# Nanobody substitutions against a DUF2283 domain-containing protein

The target was a DUF2283 domain-containing protein from a Chloroflexota bacterium.

Target sequence: MRVRYDSDADVVFVVLREPRGGESGGERIDERRYAHFDRADRLFAYEFLSVSKGVSLAGIEPQDATLIRKAIGSIARLAVA

Starting nanobody: QVQLQESGGGLVQPGGSLRLSCAASGRTFSTSSMSWFRQAPGKEREFVAVALPGGGGTFYADSVQGRFTVSRDDAKNTVYLQMNSLKPEDTAVYYCAIRVLTPSLRFERYWGQGTQVTVSA

Predicted starting complex, target first:
Amino acid sequence: MRVRYDSDADVVFVVLREPRGGESGGERIDERRYAHFDRADRLFAYEFLSVSKGVSLAGIEPQDATLIRKAIGSIARLAVA
Amino acid sequence: QVQLQESGGGLVQPGGSLRLSCAASGRTFSTSSMSWFRQAPGKEREFVAVALPGGGGTFYADSVQGRFTVSRDDAKNTVYLQMNSLKPEDTAVYYCAIRVLTPSLRFERYWGQGTQVTVSA
């Protein structure tokens, strides 16, 4: 599991598992959240925008939400809801 | 209720070109990614290209990069695949696909029936 935080863009990108064959792009969940899929059509990452305003995990699969909270929790400036 | 209809397949010589179309109906899909996959005889279905919504860009399989161009017309709920410099290895049934966000915040994939593309001398 990997996390990237871009404080200038106010974005967090959380990779939960290695993409099979590369990525096939992201799908919009809502105005601040995207789900990314690999070329085997599996979800492998989440992208969160405007993260200084808080990160919402509502509707995200519970196992993934647990991993995301752990990954983001090490970033001192972010709140998770 | 989601229906996808591919068209534009056919027989073409190596080096030739084809343009595939896929019209989506049943709902407006301007917020969904629209993708092309293909399946050659005896092989697994493989990713070809995707056009992301809202001007989010395009992605291509390495084997078609520089030769194929995916585009979309959201007003017509249609995705296109321009295939140039066709090779015999491009012979396959080409499928249009979309991902749709359900009310339970899960993504579901829908497929068209496919259109045959044959590249032979």

Every structure here was computed rather than measured, so take each effect on binding as a prediction.

## Round 1: R106I

Let's begin in the binder's CDR3, where R106 made a salt bridge with target E61 and a hydrogen bond to the backbone of target G59. For R106I, the predicted call was worse. No reliable binding pose emerged, perhaps because isoleucine could supply neither polar interaction.

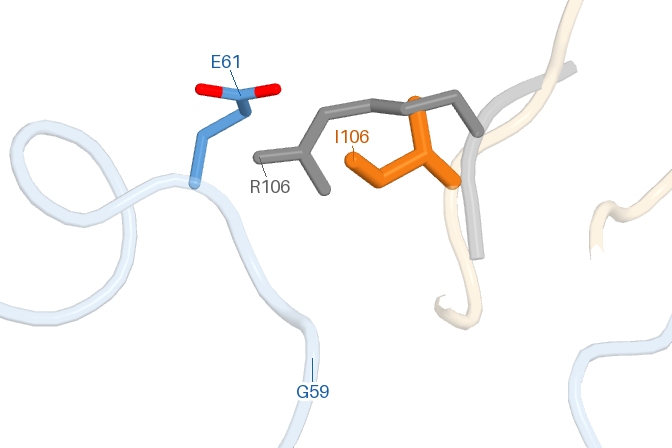
R106I beside target G59 and E61, with the old side chain gray, the new one orange and target residues blue. In every panel, a dashed line is a polar contact in that particular model; the discussion ignores those that don't recur across predictions.

## Round 2: L101V

In the same loop, L101 rested against target I29. Toward this target, L101V was predicted to be unfavorable. The variant could not be placed with confidence, but the shorter valine may have fallen short of I29.

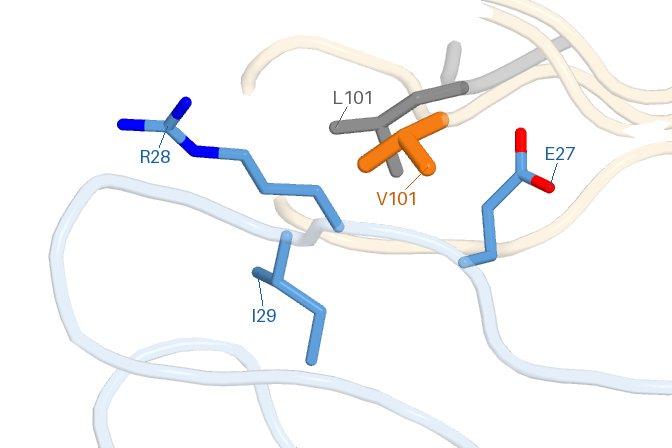
L101V with target E27, R28 and I29.

## Round 3: L101M

Next, flexible methionine replaced that same leucine against target I29. Once L101M was made, the modelled interaction was undermined. The pose was again uncertain. Taken with valine, this suggested that leucine's shape mattered as well as its hydrophobicity.

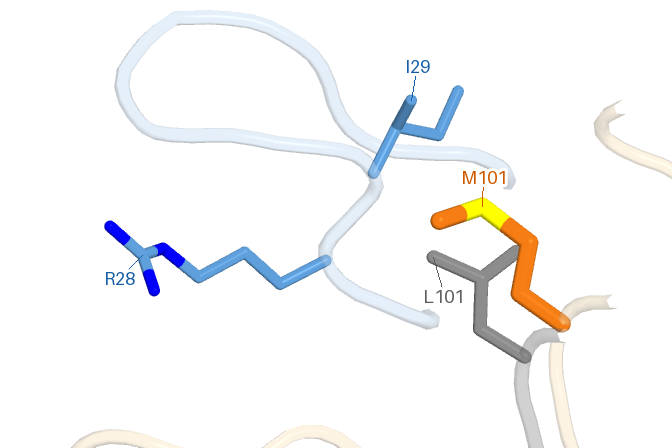
L101M near target R28 and I29.

## Round 4: F107H

The ring of CDR3's F107 lay against target E27, I29 and F37. The thing to know about F107H is that it weakened the predicted interaction. No dependable pose was found; a smaller, more polar ring probably covered this partly hydrophobic patch less well.

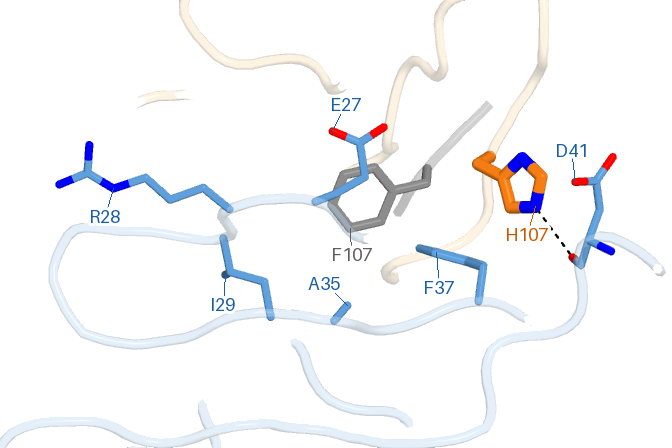
F107H among target residues including E27, I29, A35 and F37.

## Round 5: L52R

Over in CDR2, L52 touched target G25. Due to L52R, the computed interaction was reinforced, and the substitution entered the working design.

Arginine kept the G25 contact, hydrogen-bonded to the side chain and backbone of target S24, and lay against target E27, forming a salt bridge. Pairing with that acid likely helped. Elsewhere, binder L105 met target I29 and binder R109 bonded to the backbone of target D41, while binder R99 lost its packing against E27.

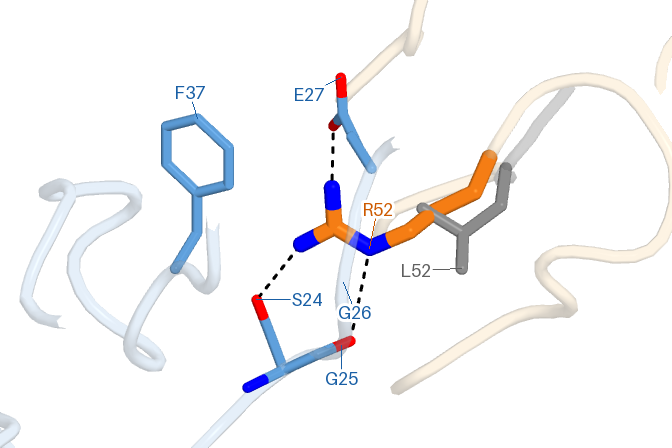
L52R with target S24, G25 and E27, the old binder superimposed on the new pose.

## Round 6: M34L

M34, in CDR1, had no consistent contact with the target. Against the working design, M34L was predicted to be far weaker. It gave no trustworthy pose, and the contacts did not explain the loss. This position usually faces into a nanobody's core, so leucine may have disturbed the support beneath the loops.

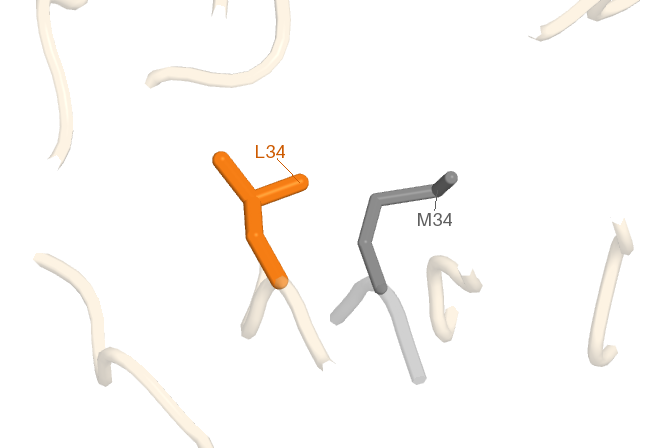
M34L, with no target residue near enough to draw.

## Round 7: R99Y

Back in CDR3, R99 formed salt bridges with target E27 and D41 and leaned on target F37. The computed call on R99Y was far worse. The binding pose became uncertain. Neutral, bulky tyrosine presumably could not stand in for a positive charge shared between acids.

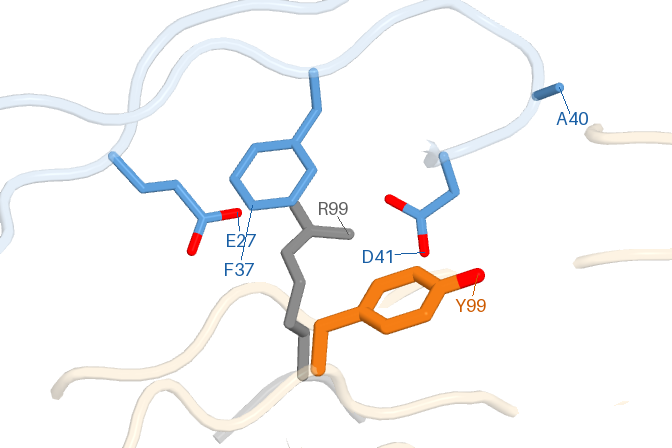
R99Y overlaid on the earlier design's pose, with target E27, F37, A40 and D41.

## Round 8: R106T

Binder R106 now touched target G59 and still paired with target E61. For binding to the target, R106T was modelled as unfavorable. Threonine only grazed G59, and the salt bridge was gone. Binder R52 gained contact with target G26, but binder F59 and D62 lost contacts with target S24 and R39, respectively. As with isoleucine, the missing reach and charge were plausible causes.

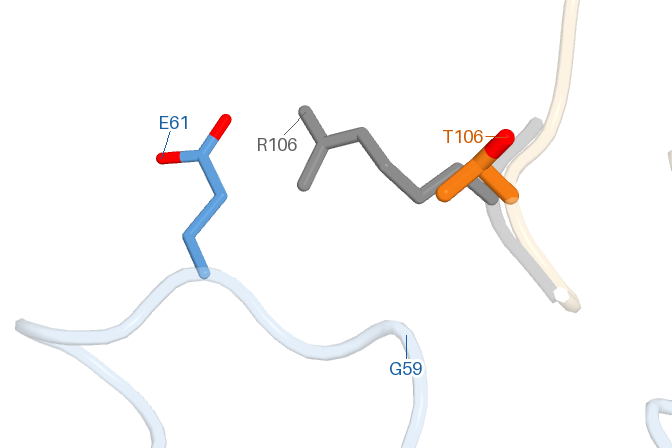
R106T beside target G59 and E61.

## Round 9: S33T

In CDR1, S33 hydrogen-bonded to target E27. Once S33T was made, the predicted interaction was strengthened, and T33 joined R52 in the working design. Threonine kept the hydrogen bond and also pressed against E27. Its extra methyl group may have improved the fit without sacrificing the hydroxyl.

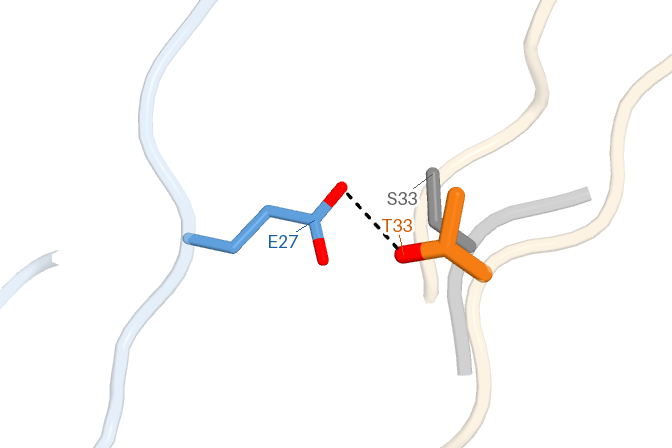
S33T next to target E27.

## Round 10: G57A

G57 sat in CDR2 without any lasting target contact. The thing to know about G57A is that it greatly strengthened the modelled interaction, so it too was carried forward.

Alanine made no lasting contact either. However, binder V50 met target D41, and binder R106 packed against target E61 and recovered its hydrogen bond to the target G59 backbone. Binder R52 lost its bond to the target S24 backbone, and binder F107 left target I29. The benefit seemed indirect, possibly because alanine restricted a flexible loop.

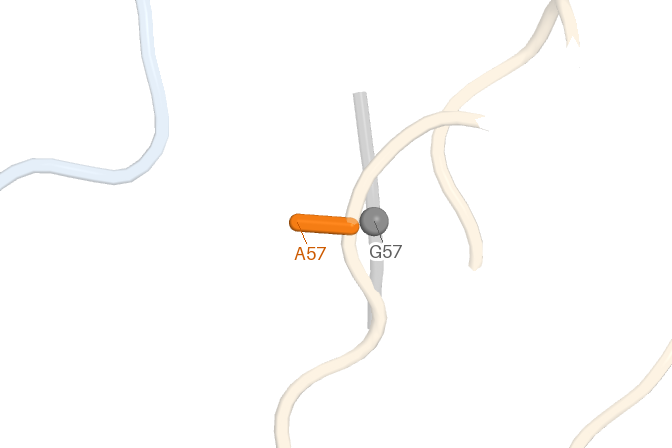
G57A, with the old binder superimposed on the new pose and no target residue close enough to show.

## Round 11: L105Q

CDR3's L105 lay against target I29. With L105Q, the predicted interaction was essentially undisturbed, and the working design kept leucine. Glutamine still touched I29 and added hydrogen bonds to target D30 and R33. Those bonds may only have repaid the cost of taking polar groups out of water.

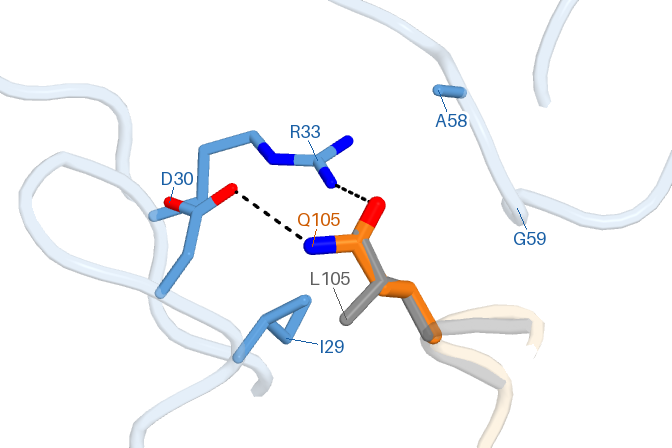
L105Q among target residues including I29, D30 and R33.

## Round 12: F59D

In CDR2, F59 rested on target S24 and R39. Compared with the working design, F59D was computed to be far weaker. Aspartate formed a salt bridge with R39 but gave up the ring's packing. Among other shifts, binder F47 and V50 lost touch with target A40 and D41, respectively. A charge pair apparently could not replace that broad surface.

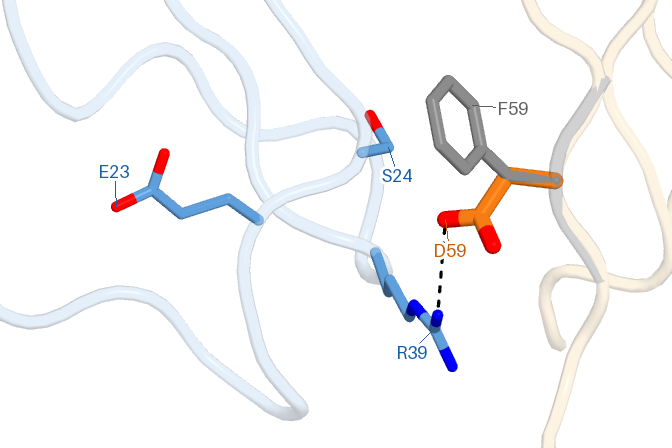
F59D with target E23, S24 and R39, the old binder overlaid on the new pose.

## Round 13: L101Y

Binder L101 still sat against target I29. For L101Y, the predicted call was far worse. Tyrosine hydrogen-bonded to target E27 but left I29, and several contacts shifted elsewhere, including loss of the bond from binder R106 to the target G59 backbone. Like valine and methionine, it pointed to a site that suited leucine's particular shape.

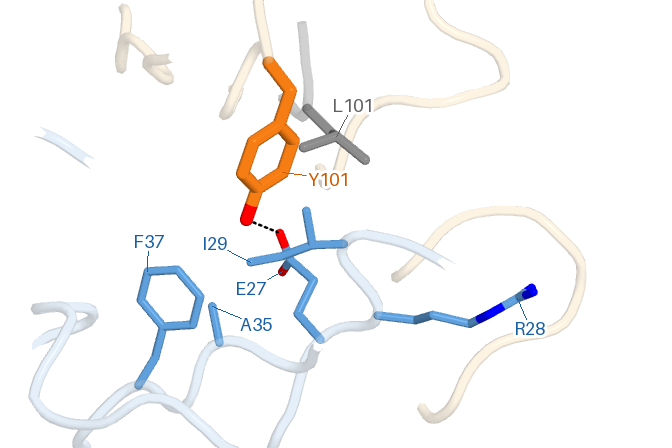
L101Y with target residues including E27, I29 and F37.

## Round 14: F59N

This time neutral asparagine replaced the binder's F59 ring against target S24 and R39. Toward the target, F59N was predicted to be strongly unfavorable. Yet asparagine touched both residues and hydrogen-bonded to R39, which binder Y60 and D62 also engaged. Binder R52 and R106 lost some packing, but the contacts did not readily explain so large a drop. Together with aspartate, it suggested a preference for a large, nonpolar side chain.

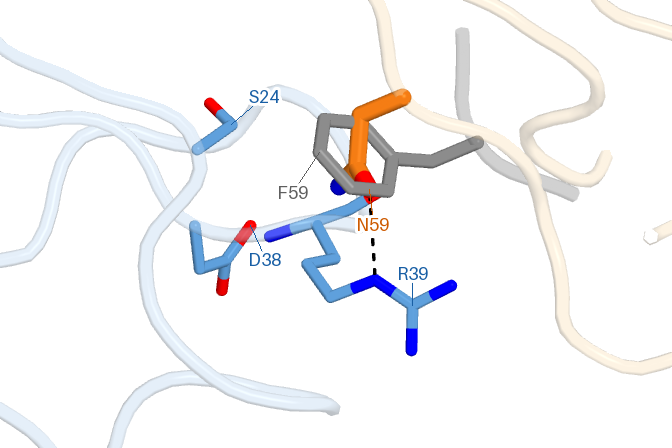
F59N beside target S24, D38 and R39.

## Round 15: R109P

CDR3's R109 held target D41 through a salt bridge and a hydrogen bond to its backbone. Once R109P was made, the computed interaction was severely undermined. Proline made no stable target contact, and binder F47, V50 and R52 also lost contacts, although binder F107 regained target I29. Removing the charge probably hurt, and proline may also have distorted the loop.

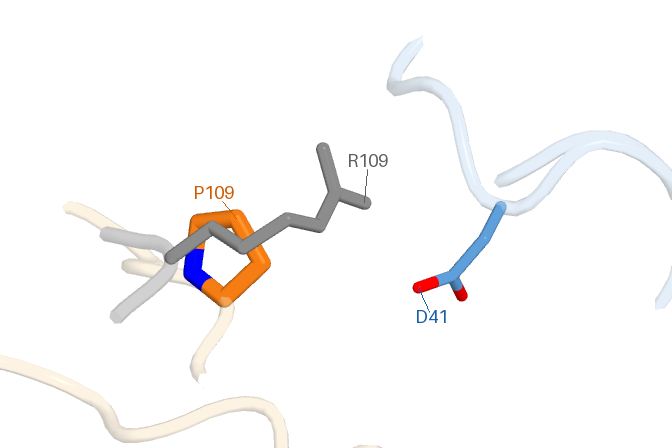
R109P near target D41.

## Round 16: R52Y

Binder R52 lay along target S24, G25 and E27, with a hydrogen bond to S24 and a salt bridge to E27. The thing to know about R52Y is that it greatly weakened the predicted interaction. Tyrosine preserved the S24 and G25 contacts but lost E27, amid other packing changes. The original leucine had also missed E27, which made the salt bridge arginine's likeliest advantage.

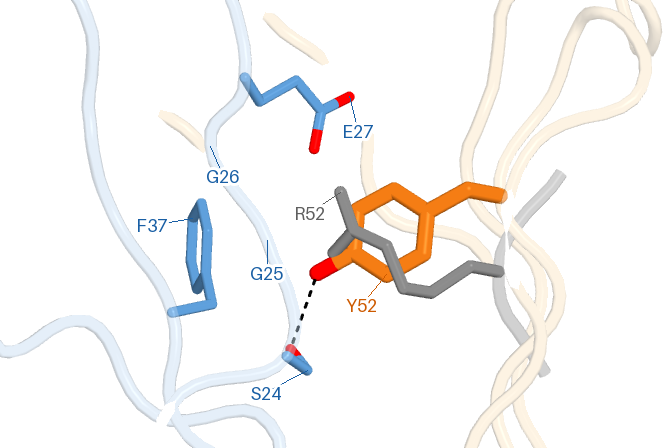
R52Y with target residues including S24, G25 and E27.

## S33T, L52R and G57A together

The best design overall carried S33T, L52R and G57A. It was predicted to bind far better than the starting nanobody, with moderate confidence in the modelled interface.

Final sequence: QVQLQESGGGLVQPGGSLRLSCAASGRTFSTSTMSWFRQAPGKEREFVAVARPGGGATFYADSVQGRFTVSRDDAKNTVYLQMNSLKPEDTAVYYCAIRVLTPSLRFERYWGQGTQVTVSA

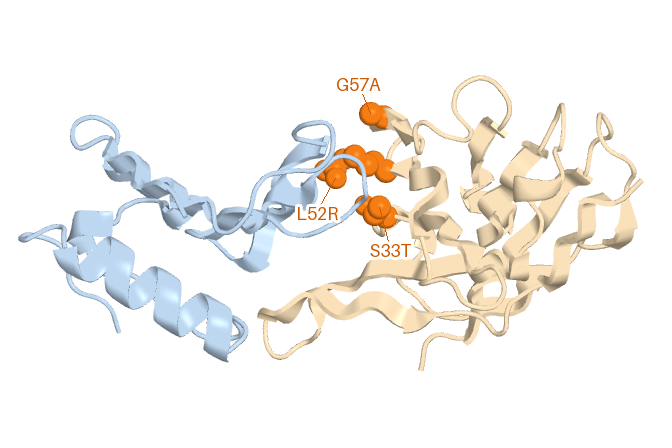
The whole final complex, with the target pale blue, the binder pale orange and the side chains of T33, R52 and A57 as orange spheres.

So what did this target want? The predictions favored long, positive side chains facing its acids: binder R52 at target E27, R99 between E27 and D41, R109 at D41, and R106 at E61. They also preferred threonine to serine at binder position 33, offering a hydroxyl to target E27.

Around those charges, they favored well-fitted hydrophobic groups: binder L101 on target I29, binder F107 over target E27, A35 and F37, and binder F59 against target S24 and R39. Alanine was preferred to glycine at binder position 57 despite making no steady contact, while position 105 accepted leucine or glutamine.

The predictions argued against neutralizing those arginines, reshaping binder L101, trading binder F59 or F107 for smaller polar residues, or replacing binder M34 with leucine. A new hydrogen bond or salt bridge was not enough by itself; the favored substitutions at the contact surface kept what the old side chain touched and added to it.